Design review of a minibinder against a Chloroflexota DUF433 domain-containing protein

The binder covers a largely hydrophobic helical face near the C-terminus of a DUF433 domain-containing protein from a Chloroflexota bacterium, along with a more polar patch from the middle of the chain. None of these binders has been made or tested; structures and binding effects alike are predictions.

Target sequence: METITNEQLYSEIETIKREVRQLRETVTQYQVAPVVHPYIIRVEGVQGGEPITRNSYISVRTIVEQTRLGVTPDEFVKGHPPMALAEYYDALSYYHDHTDEMEKIIQGHRDALVEVIEISKRFAKPKA

Starting binder, 83 residues: SEISKELLEKILDILKEIKKNAEEDNLDIVASKMDELEILIVGEGIDVEELKDALLDNYDLDDDMAKFIEYILDFLKYRMNVQ

Predicted structure:
């Protein structure tokens, strides 16, 4: 069994205390305000930081675009467990509160995908 | 963490669907499948560079498919890190 000196233990405790304080400050920063769209979050490094559903990590953009294509809420949710209808409808609600933002996101995504399409043709062999 | 054979096959199938639909100019399907792929990569905590190596090592992919896979996965890696 490794023995830890009192200095090592004190140092570890001070490090833990500092990290807990930093975490607490971060959590407090986000807990105070009422949550208007409780199922919609942004996570750095996930879907380019776009608004996503908290429990299923599906972007609001995707939900809006699928709805525009005529996919019903029940169809969409059934195909994407663990998503619930509440998340789906909260995503639509978020869109309507943030229409200018969301339309820019939708257009930017479509522009990027046009580039994917053009580049994929460069890797396709000519059809006989 | 190692990527299971089942997960690797699922990802390869999605990549093949993206390539096919991109060649057919099916933007809506490409968009849907690209989103599915990103969700799967994030949800399973997959490292993109490890995924590239695993796909190239476990499947006999022709040069066009291998280059396409590398491009798509690089695109997703970049997009996931964009602020």
């Amino acid at each position: 069994m490794e023995t830890i000196t009192n200095e090592q233990l004190y140092s570890e405790i001070e490090t833990i205390k500092r990290e807990v304080r930093q975490l607490r400050e971060t959590v407090t920063q986000y807990q105070v305000a009422p949550v208007v769209h409780p199922y919609i979050i942004r996570v750095e490094g996930v879907q380019g930081g776009e608004p996503i559903t908290r429990n299923s990590y599906i972007s609001v953009r995707t939900i809006v675009e699928q709805t525009r294509l005529g996919v019903t809420p029940d169809e969409f949710v059934k195909g994407h467990p663990p998503m619930a209808l509440a998340e789906y409808y909260d995503a639509l609600s978020y869109y309507h509160d943030h229409t200018d933002e969301m339309e820019k996101i939708i257009q930017g995504h479509r522009d990027a995908l046009v580039e994917v399409i053009e580049i994929s043709k460069r890797f396709a062999k000519p059809k006989a | 963490s190692e990527i299971s054979k089942e997960l690797l096959e699922k990802i390869l199938d999605i990549l093949k669907e993206i390539k096919k639909n991109a060649e057919e100019d099916n933007l809506d399907i490409v968009a849907s499948k690209m989103d599915e792929l990103e969700i799967l990569i994030v949800g399973e905590g997959i490292d993109v560079e490890e995924l590239k190596d695993a796909l190239l090592d476990n499947y006999d992919l022709d040069d066009d498919m291998a280059k396409f896979i590398e491009y798509i996965l690089d695109f997703l890696k970049y997009r996931m890190n964009v602020q």

The target's helical face includes Leu113, Val116, Ile117, Ile119 and Phe123, and its polar patch includes Arg61 and Thr62. The binder meets them mainly with helices 2 and 4. Each candidate is made from the best design so far, the incumbent, and compared with it.

Should the binder carry D28L, A31Q and Y71N, its predicted affinity for the target falls. In the incumbent, Asp28 forms a salt bridge with target Arg110, Ala31 grazes target His109 and Leu113, and Tyr71 rests against target Val116, Ile119 and Phe123. The candidate has no reliable placement on the target. Removing the charge or the ring could explain this, but no single edit can be blamed.

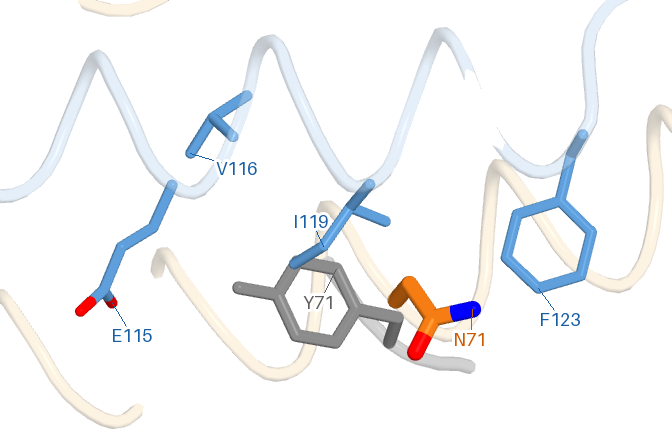
Y71N beside target Val116, Ile119 and Phe123, with the old side chain in gray, the new one in orange and target residues in blue. Each close-up shows one of several predicted models, with close polar atoms joined by dashes; the text counts only contacts that most of the models share.

The bottom line on D25E, L27I and R79K is that predicted binding is about the same. Binder Glu25 keeps the salt bridge to target Lys121, and Ile27 covers target Leu113 and Ile117 as leucine does. Binder Arg79 lies near the like-charged target Arg61, whereas Lys79 makes no lasting contact. These conservative edits seem tolerated as a set, but the starting design remains the incumbent.

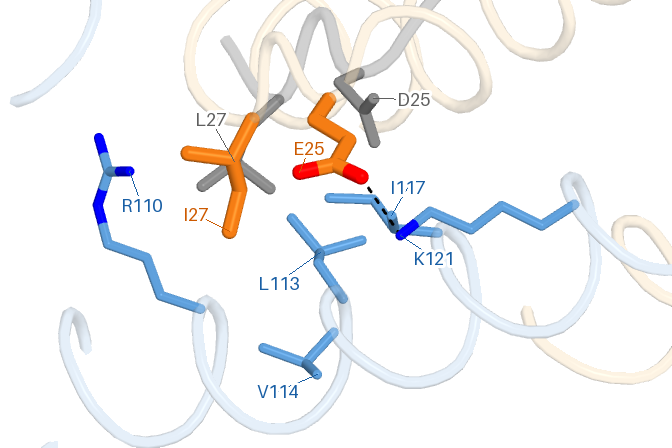
L27I and D25E with target Leu113, Ile117 and Lys121.

Carrying D25I, the modelled complex appears less stable than the incumbent's. Isoleucine cannot form the salt bridge that Asp25, in the binder loop before helix 2, makes with target Lys121, and the candidate's position becomes uncertain. Since glutamate is tolerated, a negative charge probably matters here.

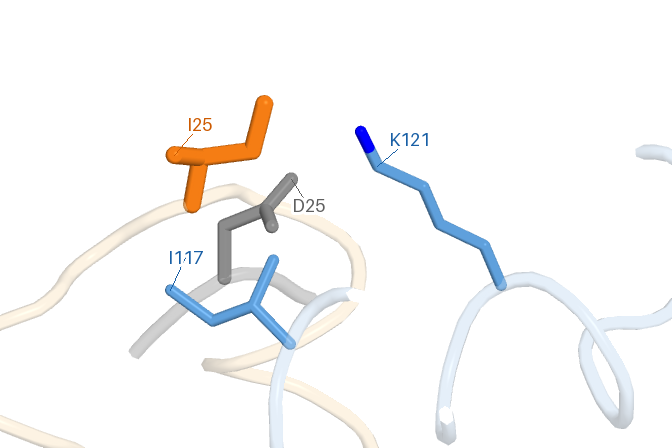
D25I with target Ile117 and Lys121.

It would seem that D35H leaves predicted affinity lower. Asp35, on binder helix 2, pairs with target Arg61 and hydrogen bonds to target Thr62. Histidine is bulkier and mostly neutral, so it is likely a poor partner for the arginine, though there is no dependable model of its contacts.

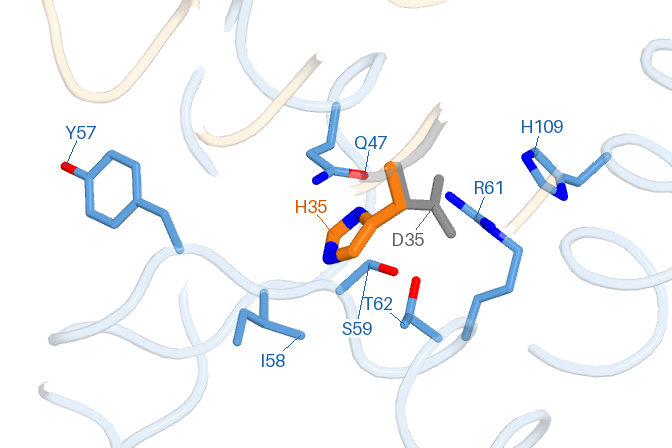
D35H, laid onto the earlier design's pose, near target Arg61, Thr62 and His109.

The candidate with S32F, K67G and V82G is predicted to bind more strongly. On binder helix 2, Ser32 only brushes target Gln66, while Phe32 lies against target Thr62, Gln66 and His80. The glycines give up contact: binder position 67 largely lets go of target Phe123, and position 82 loses a faint touch on target Gly48. The ring's added coverage is a plausible cause, but no candidate isolates it. All three edits are carried forward.

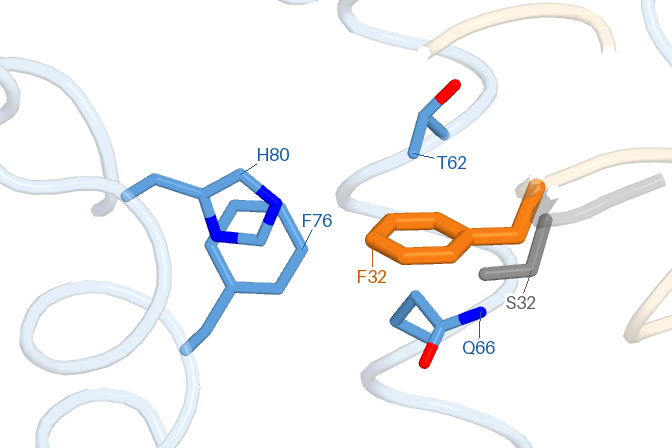
S32F among target Thr62, Gln66, Phe76 and His80.

A31V leaves the binder's computed hold on the target tighter. Alanine at this helix 2 position scarcely reaches target His109 and Leu113, but valine settles against Leu113, probably filling a small hydrophobic gap. Binder Leu27 also gains target Val114, and binder Phe32 gains target Leu69 and Val71, although binder Asp35 loses its hydrogen bond to target Thr62. Val31 joins the incumbent.

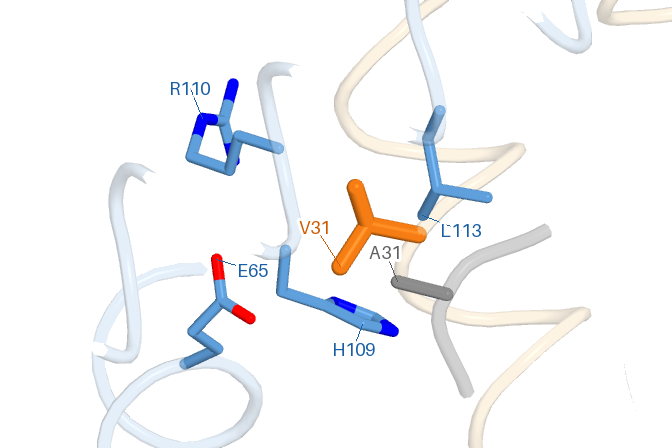
A31V with target Glu65, His109, Arg110 and Leu113.

Should the binder carry Y71F, its affinity is expected to fall. Tyr71 on binder helix 4 contacts target Val116 and Ile119; without the hydroxyl, the ring meets target Ile119, Ser120 and Phe123. Binder Leu27 also loses target Leu113 and Ile117. No hydrogen bond from the hydroxyl to the target is seen, so the cost may come from a change in how this candidate sits.

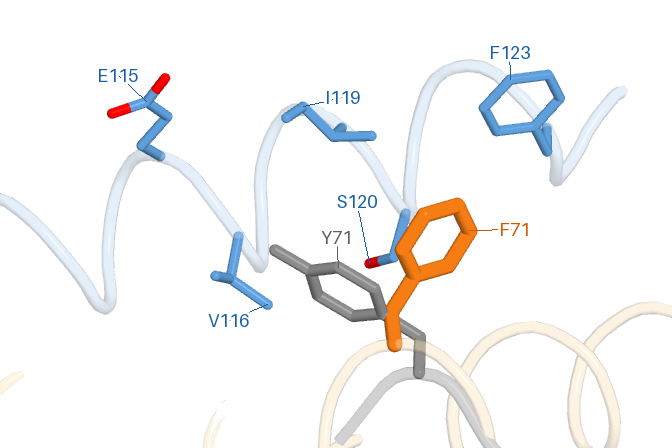
Y71F with target Val116, Ile119, Ser120 and Phe123.

For D35Y, the bottom line is poorer predicted binding. Binder Tyr35 hydrogen bonds to target Arg61 and spreads across target Thr62, Glu65, Gln66 and His109, but the salt bridge is gone, and binder Leu27 comes away from target Arg110, Leu113 and Ile117. As with histidine, a ring seems a poor substitute for the acid, even when it touches more of the target.

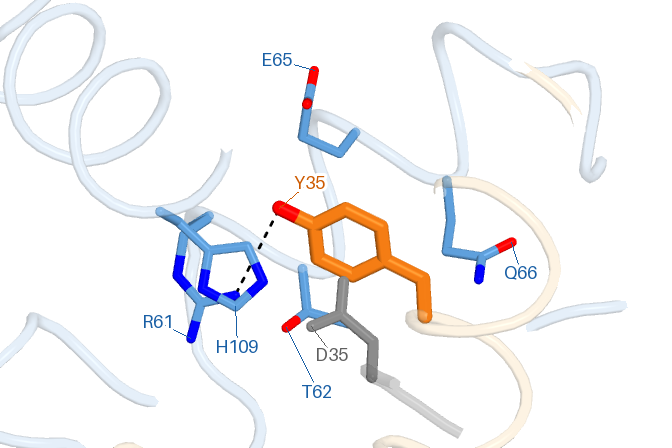
D35Y among target Arg61, Thr62, Glu65, Gln66 and His109.

With F68Q, the modelled complex appears far less stable than the incumbent's. Like phenylalanine, glutamine at this helix 4 position contacts target Ser120 and Phe123, and it adds a hydrogen bond to the Ser120 backbone. Elsewhere, binder Arg79 loses a salt bridge with target Glu50. The local contacts alone do not explain so large a drop; a polar amide probably cannot replace an aromatic ring against target Phe123.

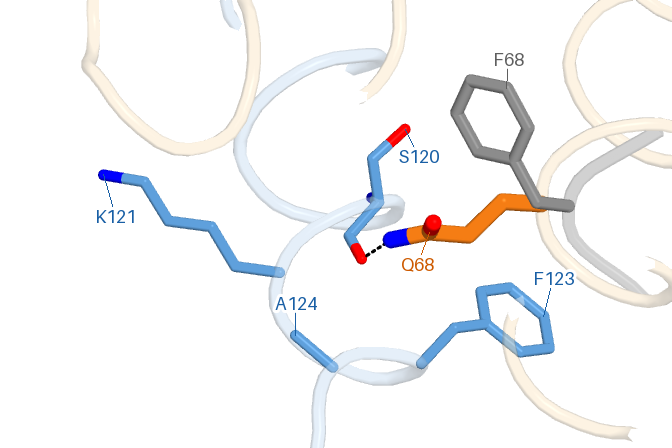
F68Q with target Ser120, Lys121, Phe123 and Ala124.

V31Q would seem to leave predicted affinity about where it is. Binder Gln31 keeps valine's contact with target Leu113 and adds hydrogen bonds to target Glu65 and Arg110. Meanwhile binder Phe75 loses target Leu113, and binder Arg79 loses its pairing with target Glu50. The gains and losses may cancel, and Val31 stays.

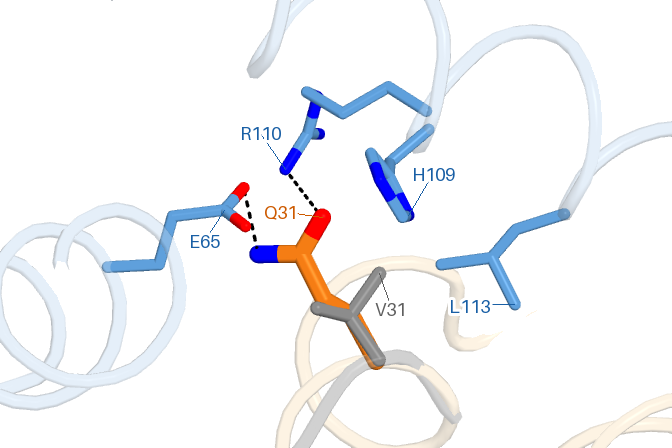
V31Q with target Glu65, His109, Arg110 and Leu113.

Together, M34R, D35E and D64I are predicted to weaken binding greatly. In the incumbent, Met34 lies on target Leu113, Asp35 pairs with target Arg61, and Asp64 skims target Phe123 and Lys125. The candidate finds no convincing position on the target. A charged arginine against the hydrophobic leucine is a reasonable suspect, although the edits are not separated here.

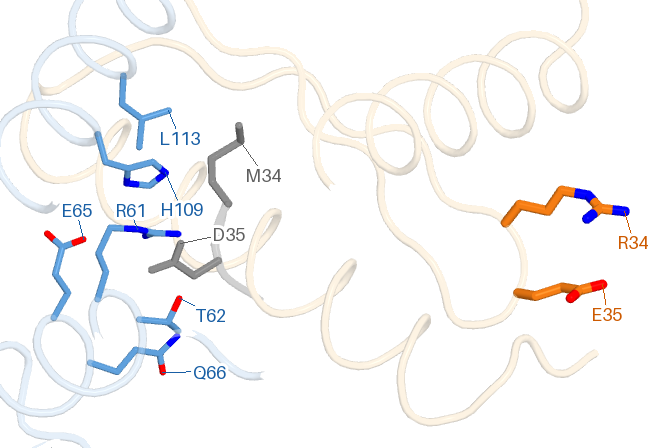
D35E and M34R, laid onto the earlier design's pose, near target Arg61, Thr62, His109 and Leu113.

D35E alone leaves the binder's modelled hold much as it is. Binder Glu35 stays against target Thr62 and near target Glu65, exchanging the salt bridge with target Arg61 for a hydrogen bond to target Gln66. Binder Arg79 and Met80 gain backbone hydrogen bonds to target Gly48 and Gln47, respectively. The salt bridge thus seems replaceable, and the previous candidate's drop probably involves M34R or D64I. The incumbent keeps Asp35.

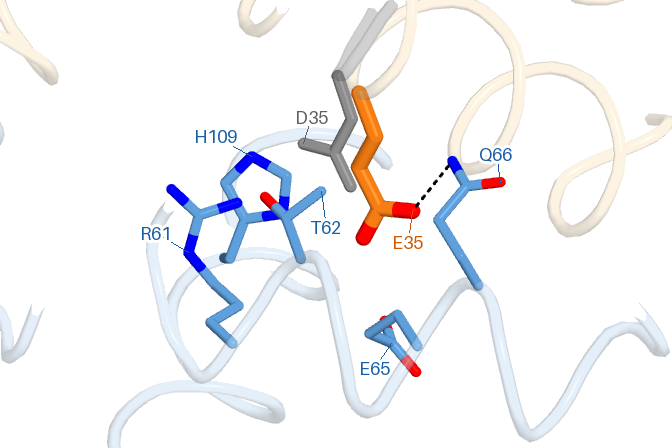
D35E with target Arg61, Thr62, Glu65 and Gln66.

Should the binder carry V31R, its computed affinity falls sharply. Binder Val31 sits against target Leu113, whereas the arginine candidate cannot be placed with confidence. Glutamine fits here, so polarity alone is unlikely to be the trouble. Arginine may be too long, or its charge may be unwelcome near target Arg110.

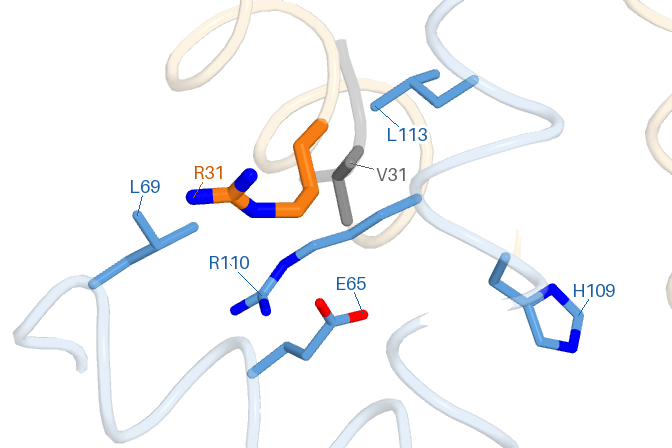
V31R with target Glu65, Leu69, Arg110 and Leu113.

The bottom line on L27I, M34H and Y71Q is much poorer predicted binding. The incumbent's Leu27 and Met34 both cover target Leu113, and its Tyr71 covers target Val116 and Ile119; the candidate yields no trustworthy complex. Since L27I is tolerated in an earlier combination, suspicion falls on the polar replacements at binder positions 34 and 71, without singling out either.

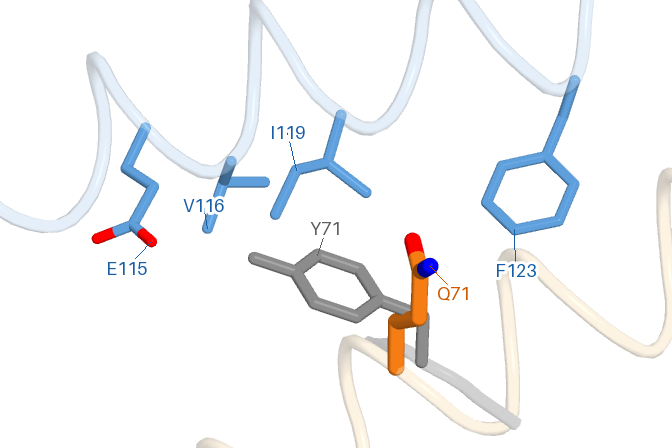
Y71Q, laid onto the earlier design's pose, near target Val116, Ile119 and Phe123.

Carrying E38M, the modelled complex appears far more stable than the incumbent's. Glu38 on binder helix 2 forms a salt bridge with target Arg61, while methionine only lightly touches target Gln47, Arg61 and His109, so its own contacts do not explain the gain. Nearby, binder Asp35 gains hydrogen bonds to target Thr62 and His109, and binder Glu36 meets target His80, though binder Phe32 loses target Leu69 and Val71. Removing an acid from this acidic stretch may make it less costly to bury and let its neighbours sit better. This candidate becomes the incumbent.

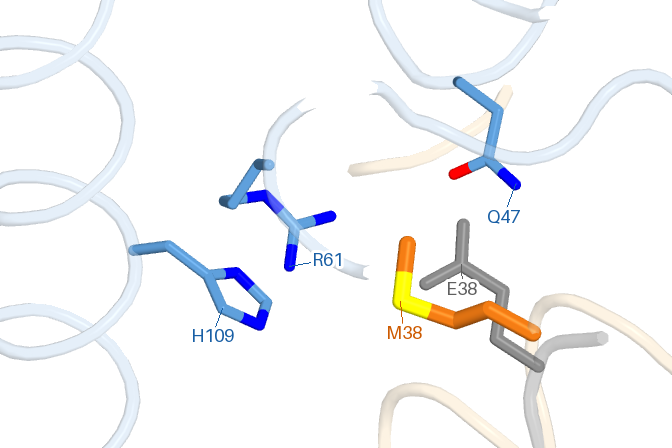
E38M with target Gln47, Arg61 and His109.

It would seem that A22V, Y71F and M80Q leave predicted affinity roughly unchanged. Val22 on binder helix 1 keeps target Ile117 and adds target Ser120. Binder Phe71 retains target Val116, Ile119 and Phe123 and also reaches Ser120. Binder Gln80 keeps a backbone hydrogen bond to target Gly48 but not to Gln47. Binder Lys19 loses target Phe123, and binder Asp62 loses its salt bridge with target Lys125. The earlier cost of Y71F may depend on the surrounding design or be offset here. None of these edits is kept.

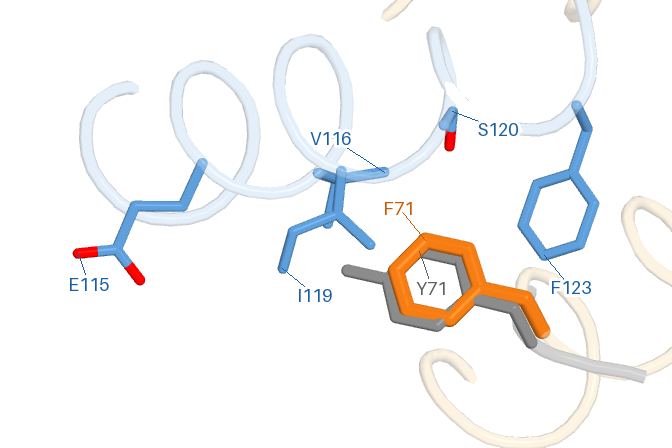
Y71F beside target Val116, Ile119, Ser120 and Phe123.

The best design overall carries A31V, S32F, E38M, K67G and V82G. Its interface is modelled with confidence, and it is predicted to bind far better than the starting design.

Final binder: SEISKELLEKILDILKEIKKNAEEDNLDIVVFKMDELMILIVGEGIDVEELKDALLDNYDLDDDMAGFIEYILDFLKYRMNGQ

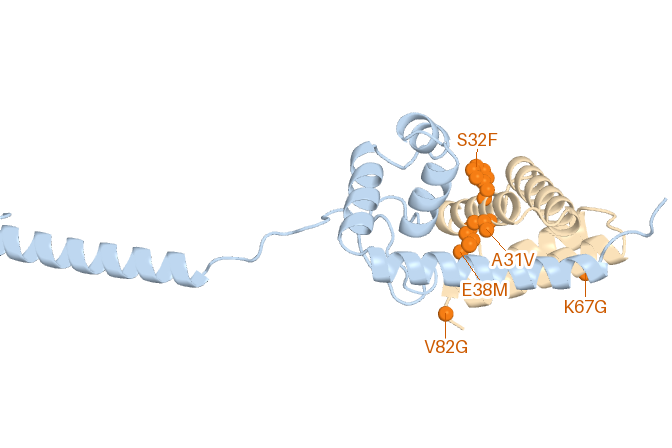
The whole final complex, with the target in pale blue, the binder in pale orange and side chains that differ from the start as orange spheres.

The predictions favor a binder that covers the target's C-terminal helix with hydrophobic side chains. Binder Leu27, Val31, Met34 and Phe75 gather around target Leu113, while binder Tyr71 and Phe68 continue the cover from target Val116 to Phe123. Phenylalanine is strongly favored over glutamine at binder position 68, and tyrosine is the safer ring at 71. Position 31 does better with valine than alanine and accepts glutamine, but arginine is best avoided. Polar replacements for binder Met34 and Tyr71 look risky, though that evidence comes only from combined edits.

Over the polar patch around target Arg61, Thr62 and Gln66, the predictions favor an acid over a ring at binder position 35, and methionine over glutamate at 38. Binder Phe32 is worth keeping, although its benefit is not separated from that of the two glycines. Binder position 25 is best left acidic, facing target Lys121. Salt bridges need judging individually on this target: removing the acid at position 25 weakens predicted binding, whereas replacing the one at 38 with methionine greatly strengthens it.